User: How does an antibody grip a site where hydrophobic side chains sit among acidic and basic ones, spread over strands and loops? The target is the protein with UniProt accession O74797, and the binder is an antibody Fv.

Target: MGKFALNLNAELTGVKNLAPKDEESFYYAFKVQCSGCREIHDNAIEISRSETHSIPGSKGEANLIWTCKNCRKTCSFVIEGPFSPYNDSQETKKVLVLECRGCELVEFIPQGEWIANGAESNTLFDEIVLEDDWYDYDENASSEVSITNLEWSISKA

Starting Fv: VH: QLQLQESGPGLVKPSETLTLTCTVSGGSISSSSYYWVWIRQPPGKGLEWIGSIYYSGRTYYNPSLKSRVTVSVDTSKNQFSLKLNSVAATDTALYYCARHVGYQYTGYSYFDYWGQGTLVTVSS VL: QSALTQPASVSGSPGQSITISCTGTSSDVGRYNYVSWYQQHPGKAPELMIYDVSNRPSGVSDRFSGSKSGNTASLTISGLQAEDEADYYCSSYAGSYTWVFGGGTKLTVL

Folding the sequences together gives this model.
């Protein structure tokens, strides 16, 4: 059993409060490595706080139960709280913590839609995609906004 | 030797509710590795995923149908069901039930067993 | 209607190889290696031919192979036979426990 932190460092220009859209039902995508056979799987797994599954042979629950297709070891994943909105431009901050059994988190894939506000205007941007650099225009601030140079990292918590 | 068999009416009037049942034999519906799925095929057209259910009752739906669809499971009868409200002519299709091997439970993802399908016609 | 694009039809002669394409987006075929292919003969239910892009289930001929590049998956049938004449559908995981299918390809063996 191990706790992993998802960390973000990004350059925010003109925006604040970067977070997943509809966080409780958001599906976080991770590439994983099986702790039993050490296989790194091509397909990301998807974990959401809205999912609840019984852990086999236990009374506990997890957000995801996953079986390694190589060695058939069962893994479980629990998200330990909501994503922390990211505000500290160009600083590495812990934004999510997960408890993993049987597998280790290797890579985060920032799929899905993200949300942020104009830094001074509070203009809502709720269709942000972060798989590449993001640029837009803040009508209320009459300025360009962006989220760039995203660096996601995973560390033992 | 798992088998799936659809049952239900072949004719439904517009604006009414379509109800179909899938009976699973030769295996248990209560499995942590599988999702139980409804898929339809309009005449002369391709396949459309409708929704899935896990044996605990958790459901997942095609966003385009979500407002009209309910999938349910009865583990004591080894059955799962589709309810589609307010049907129209565009809901005329061959309806399949299927088993999906859940990628997050098994490491694989595919629909391995299908029923033979039941034609549902929506007509006045 | 369908989220994945397939040619409406392809044809080939016995003994030849043919390829059927399945084009999606960076949010499905391009993101996940959960692409599967189904063969459907008239009046019959679909049958699994290829899963996870390139894997064959037990009992499926090694004449069937699958591959993927970018947002496009491909099914290749070599040594084409009359019994291969059927409709072929691709499917891809599309995230958040959702799936999409292709519109289907009719294969004619001349």

Reply: It must cover nonpolar surface while finding partners for the polar groups it strips of water. All structures and outcomes here are computed, not measured. HC and LC mark the binder's heavy and light chains, each numbered sequentially rather than by an antibody scheme.

User: The starting design has no reliable pose, so no contacts can be assigned. Suppose someone swaps in HC H100→G/V101→R/Y108→D in CDR-H3. Is that an upgrade?

Reply: No, more of a wash. The prediction is equally poor, and the added charges bring no settled pose.

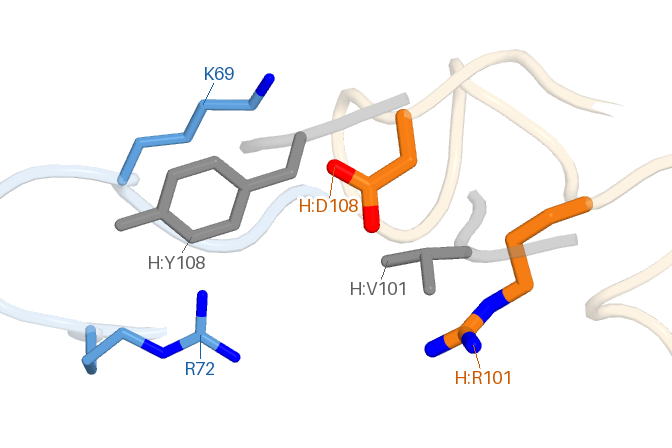
HC Y108→D/V101→R with target K69 and R72; old side chains are gray, new ones orange and target residues blue. Only one of the repeated predictions is pictured each time, with dashes for its possible hydrogen bonds; a bond that most other predictions lack is treated as absent in the text.

User: Does HC Y105→F/Y108→K, in the same loop, impair binding?

Reply: No, predicted binding stays just as poor. Dropping a hydroxyl and trading a ring for a positive charge leaves the placement uncertain.

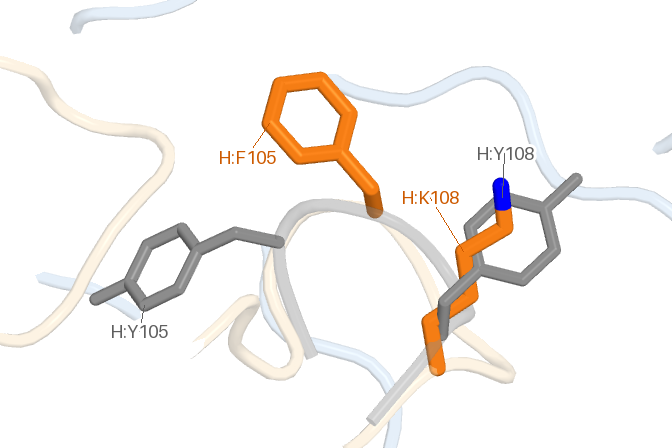
HC Y105→F/Y108→K, old binder overlaid on the new pose, with no target residue near enough to draw.

User: Does HC T106→Y/Y108→K lose or gain affinity?

Reply: Neither, by prediction. Shifting the tyrosine along the loop establishes no dependable interface.

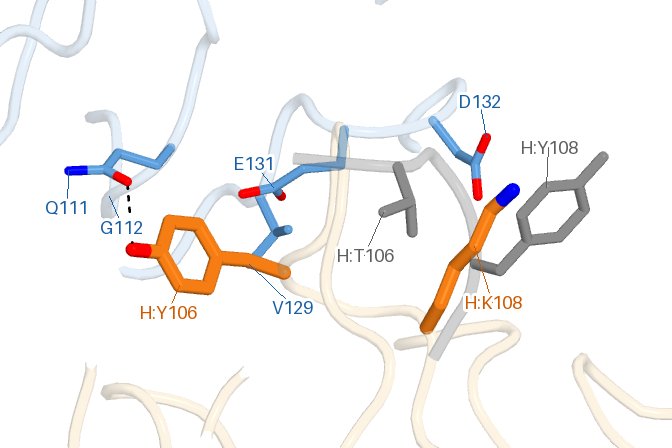
HC T106→Y/Y108→K, old binder overlaid on the new pose, with target Q111, V129 and E131.

User: Would HC Q104→E/Y108→K bind less well than the start?

Reply: No, it is expected to bind about as poorly. This pair of opposite charges leaves the pose unresolved, so the start remains the best design so far.

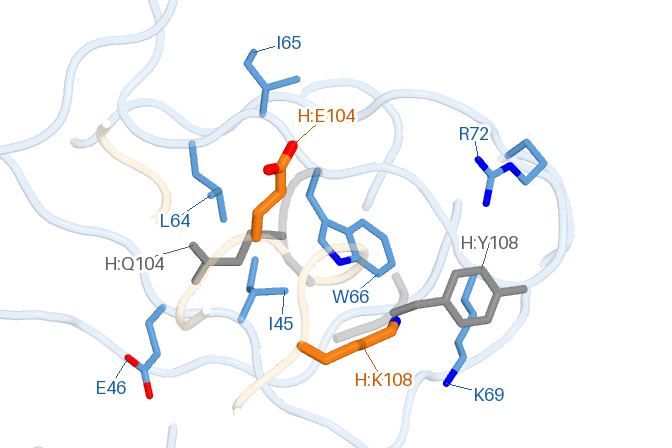
HC Q104→E/Y108→K with target L64, W66, K69 and R72.

User: Is the interaction likely to be reinforced by HC Y105→W/Y108→E?

Reply: Yes, the predicted gain is large, and both mutations carry forward. A defined pose appears, yet neither new residue holds a steady target contact. They may reshape CDR-H3, but their contacts don't explain the gain.

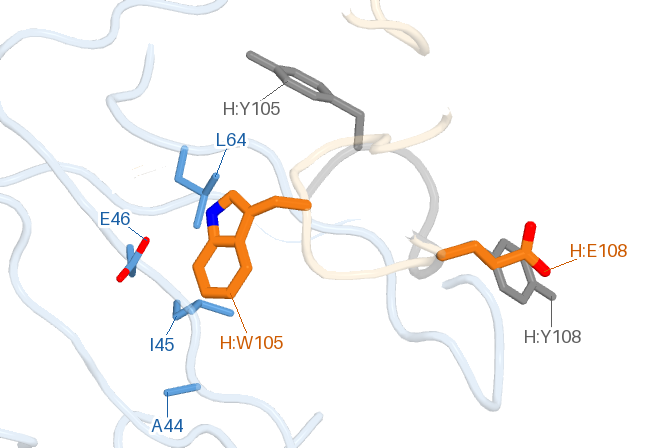
HC Y105→W/Y108→E, old binder overlaid on the new pose, with target I45, E46 and L64.

User: HC Y60 in CDR-H2 packs against and hydrogen-bonds to target E51. LC N33 in CDR-L1 hydrogen-bonds to target D42 and N43, and LC Y97 in CDR-L3 rests on target Y27. Would HC Y60→N with LC N33→T/Y97→E be an upgrade?

Reply: No, a predicted downgrade, so it is dropped. The bonds from those positions to target E51 and D42 disappear. LC E97 still meets target Y27 but lies near target E46 and E51, where charge repulsion plausibly adds to the cost.

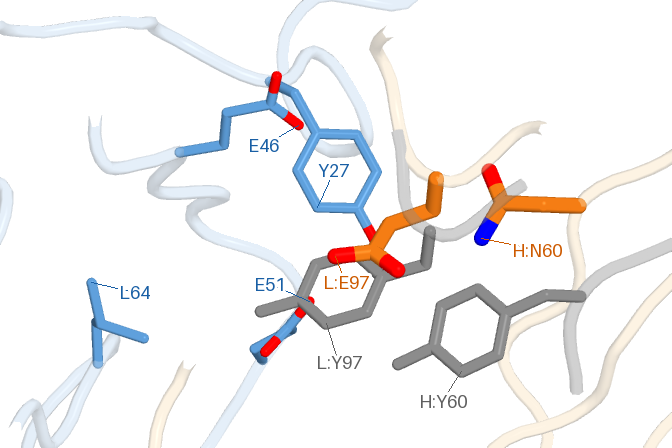
LC Y97→E and HC Y60→N with target Y27, E46 and E51.

User: LC R31 hydrogen-bonds to target Q111 and forms a salt bridge with target E131. Does LC R31→Y/N33→T with HC W105→Y impair binding?

Reply: Yes, predicted binding is severely impaired, and the step is discarded. No reliable pose survives. Losing the salt bridge, the tryptophan or LC N33's bond to target D42 could each contribute.

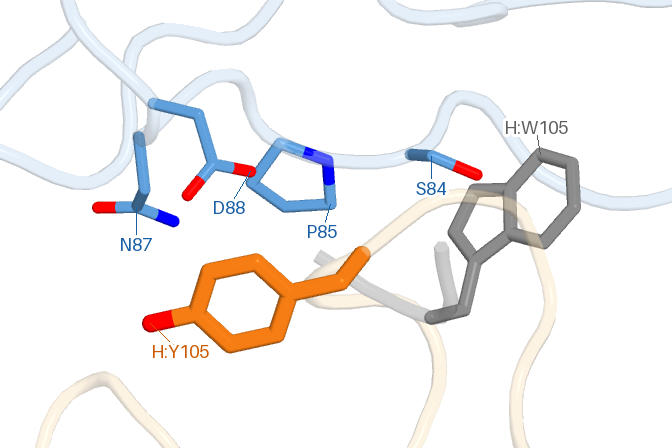
HC W105→Y, old binder overlaid on the new pose, with target S84, P85, N87 and D88.

User: LC S96 lies against target Y27 and makes a backbone hydrogen bond to target E46. HC R99, HC E108 and LC S27 have no steady contacts. Does HC R99→K/E108→D with LC S27→K/S96→R lose or gain affinity?

Reply: It gains predicted affinity and becomes the best design so far. HC D108 forms a salt bridge with target K69, LC R96 keeps the serine's contacts, and HC T106 adds a backbone hydrogen bond to target R72. The shorter acid may fit this basic patch better, though its effect isn't isolated.

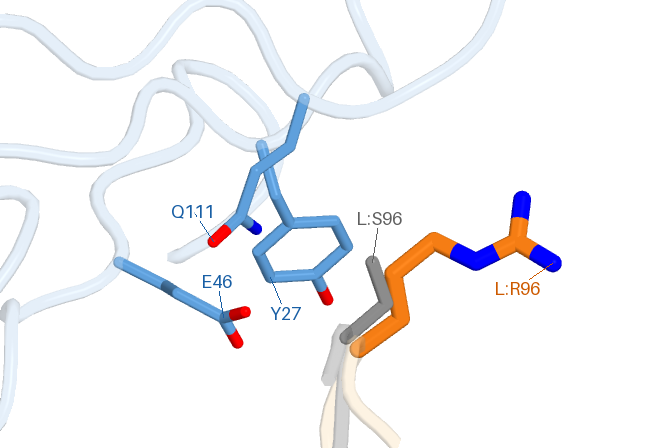
LC S96→R with target Y27, E46 and Q111.

User: Now HC Y103 hydrogen-bonds to target E46, while HC W105 rests on target I65 and makes a backbone bond to target T67. HC K99, HC S109 and LC R56 lack steady contacts. Would HC K99→R/Y103→W/W105→F/S109→T with LC R56→K bind less well?

Reply: No, it is predicted to bind far better, and all five carry forward. HC W103 packs against target W66 and pairs backbones with target T67. HC F105 only grazes T67, while HC Q104 takes over the contacts to target I65 and T67. The large indole may be better placed at HC 103, but the gain belongs to the whole set.

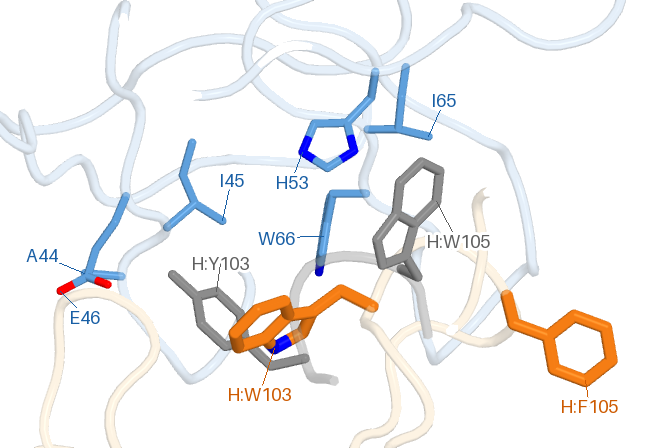
HC Y103→W/W105→F with target I45, E46, I65 and W66.

User: HC Y35 brushes target H53, HC G107 skims target W66, T67 and K69, and LC D52 forms a salt bridge with that lysine. Is the interaction likely to be reinforced by HC Y35→H/W103→H/G107→L with LC D52→Y?

Reply: No, it is badly undermined in the prediction and is not kept. The pose becomes unreliable. A smaller ring against target W66, crowding by leucine and removal of the acid are all possible causes.

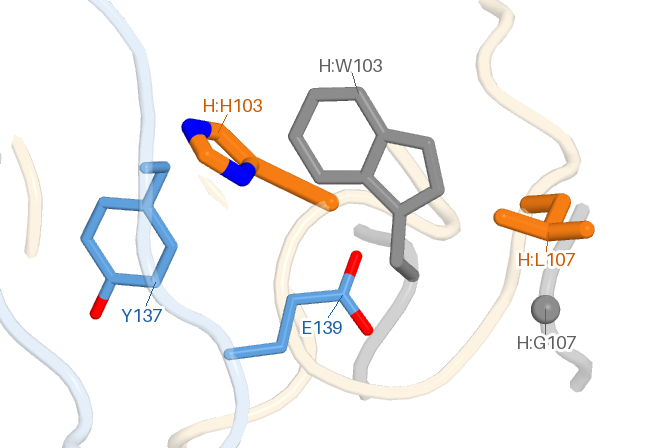
HC W103→H/G107→L, old binder overlaid on the new pose, with target Y137 and E139.

User: Neither HC T109 nor LC N55, in CDR-L2, steadily touches the target. Would HC T109→S with LC N55→D be an upgrade?

Reply: No, the prediction is probably a downgrade, so it is set aside. LC D55 does gain a salt bridge with target K69, so the contacts don't explain the result.

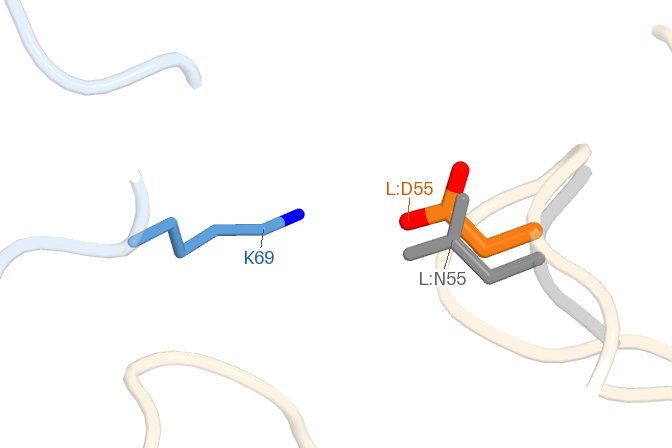
LC N55→D with target K69.

User: HC D108 now only brushes target K69 and R72, and HC H100 and T109 have no steady contacts. Does HC H100→Y/D108→E/T109→S impair binding?

Reply: No, modelled binding is left intact, and the best design so far stands. HC E108 grazes target K69. HC W103 gains packing against target I45 and E46 but loses its backbone bond to target T67, so gains and losses may cancel.

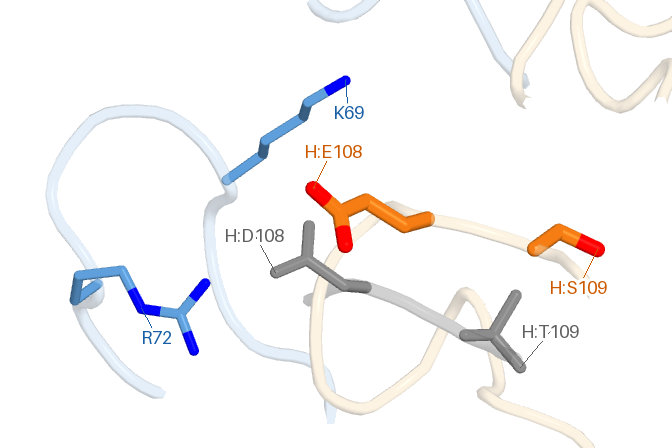
HC D108→E/T109→S with target K69 and R72.

User: HC V37 and V101 also lack steady contacts. Does HC V37→G/H100→Y/V101→I/T109→S lose or gain affinity?

Reply: It gains computed affinity, and all four are kept. None steadily touches the target, and the neighboring contacts shift as in the previous step, so they don't explain the difference. An indirect effect on the support of CDR-H3 is possible.

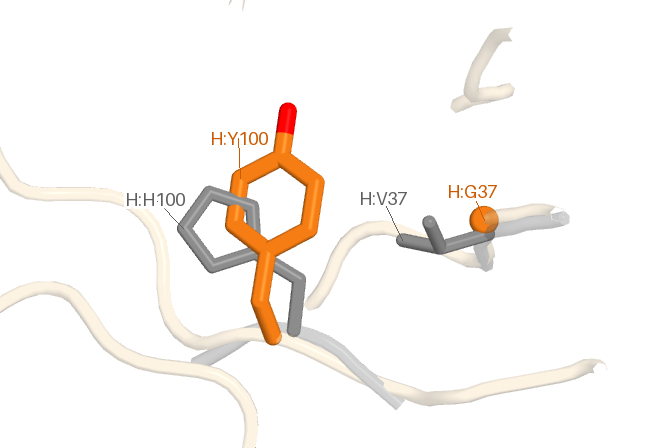
HC V37→G/H100→Y, old binder overlaid on the new pose, with no target residue near enough to draw.

User: LC N33 makes a backbone hydrogen bond to target N43. Would LC N33→W bind less well?

Reply: No, about as well by prediction, and it isn't adopted. Tryptophan keeps that bond and lies against target D42 and N43, but HC F105 loses a backbone bond to target R72, perhaps offsetting the added packing.

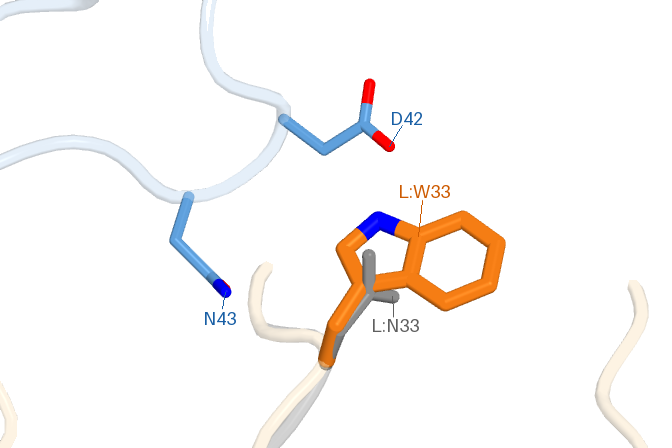
LC N33→W with target D42 and N43.

User: HC G37 has no steady contact, and LC N55 now just reaches target K69. Is the interaction likely to be reinforced by HC G37→V with LC N55→E?

Reply: No, it is predicted to weaken slightly, so neither stays. LC E55 finds no lasting partner. Since HC D108 and LC D52 already engage target K69, another acid nearby may be surplus, which would also fit the aspartate result.

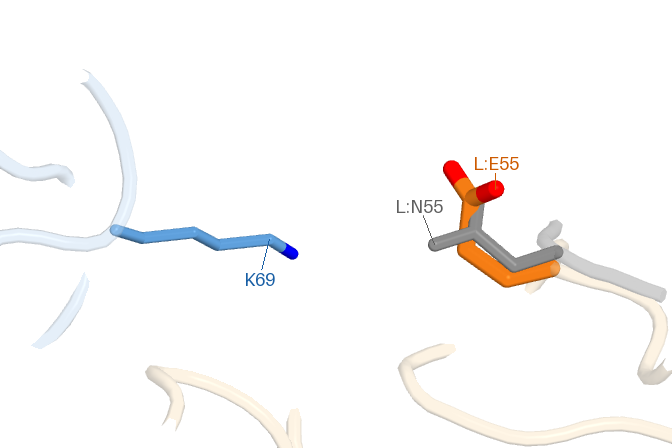
LC N55→E with target K69.

User: Suppose HC G37→V comes with LC A94→T/T98→N in CDR-L3, all at positions without steady contacts. Is that an upgrade?

Reply: No, a predicted wash, and it isn't kept. The new residues make no lasting contacts, while LC R31 trades its hydrogen bond to target Q111 for packing. This suggests that glycine at HC 37 is not essential.

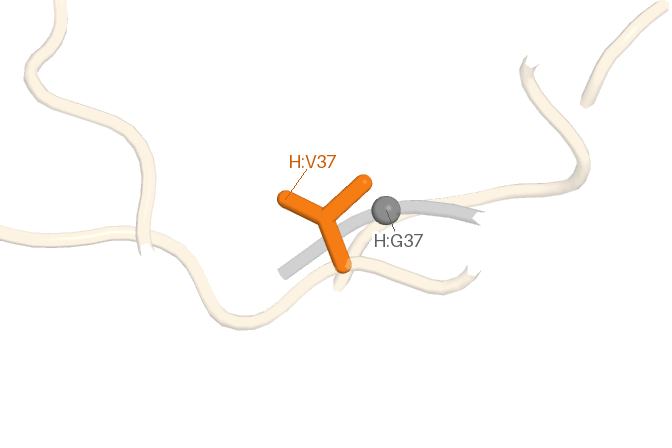
HC G37→V, with no target residue near enough to draw.

User: HC W103 nestles against target I45, E46, L64 and W66. Does HC W103→L impair binding?

Reply: Yes, predicted binding falls sharply, so tryptophan stays. Leucine only grazes target W66. HC Q104 shifts from target W66 to H53, and HC F105 and T106 lose their backbone bonds to target R72. This lone mutation suggests that the broad indole both covers the patch and positions the loop, which a smaller hydrophobic side chain fails to do.

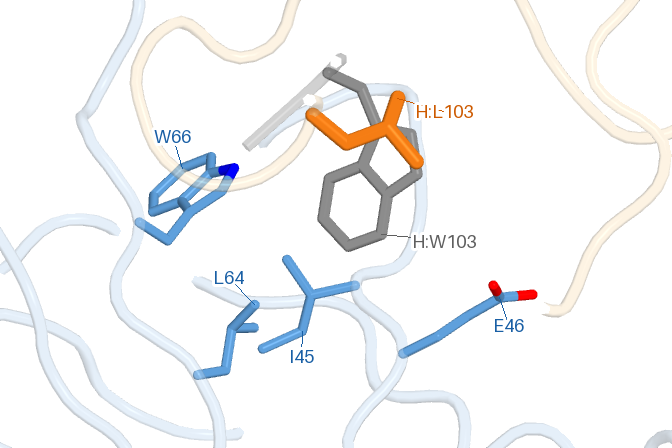
HC W103→L with target I45, E46, L64 and W66.

User: Which design comes out best overall?

Reply: The one carrying HC V37→G/H100→Y/V101→I/Y103→W/Y105→F/Y108→D and LC S27→K/R56→K/S96→R. It has a confidently modelled interface and is predicted to bind far better than the start.

Final Fv: VH: QLQLQESGPGLVKPSETLTLTCTVSGGSISSSSYYWGWIRQPPGKGLEWIGSIYYSGRTYYNPSLKSRVTVSVDTSKNQFSLKLNSVAATDTALYYCARYIGWQFTGDSYFDYWGQGTLVTVSS VL: QSALTQPASVSGSPGQSITISCTGTSKDVGRYNYVSWYQQHPGKAPELMIYDVSNKPSGVSDRFSGSKSGNTASLTISGLQAEDEADYYCSSYAGRYTWVFGGGTKLTVL

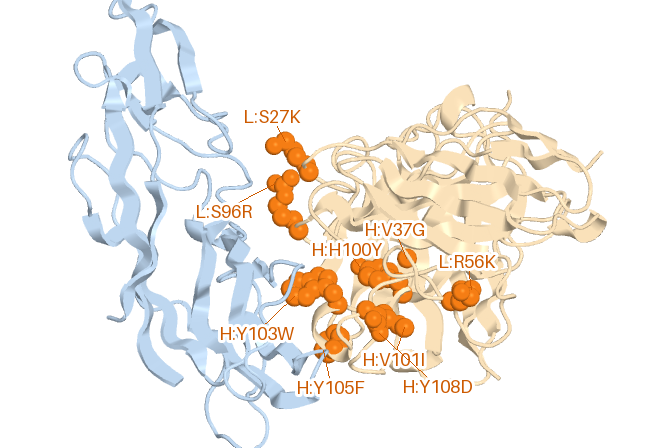
The whole final complex, target pale blue and binder pale orange, with side chains that differ from the start as orange spheres.

User: What does this target want from a binder?

Reply: The predictions most clearly favor tryptophan at HC 103, over target I45, E46, L64 and W66. Beside it, HC Q104, F105 and T106 make backbone bonds to target T67 and R72, so loop shape probably matters there.

The other preferences rest on contacts and combined mutations. Acids at HC 108 and LC 52 pair with target K69, while basic LC K27 and R31 meet target E131, and HC R58 meets target E51. Tyrosines supply hydrogen bonds, HC Y60 to target E51 and LC Y32 and Y93 to target E46. LC R96 and Y97 cover target Y27, and LC 33, which bonds through its backbone, accepts asparagine or tryptophan.

The predictions argue against leucine at HC 103 and, less directly, against histidine there, an acid at LC 97 or LC 55, and removing the charges of LC R31 or D52. They favor a well-seated CDR-H3 surrounded by matched charges, and an extra contact does not by itself make a better design.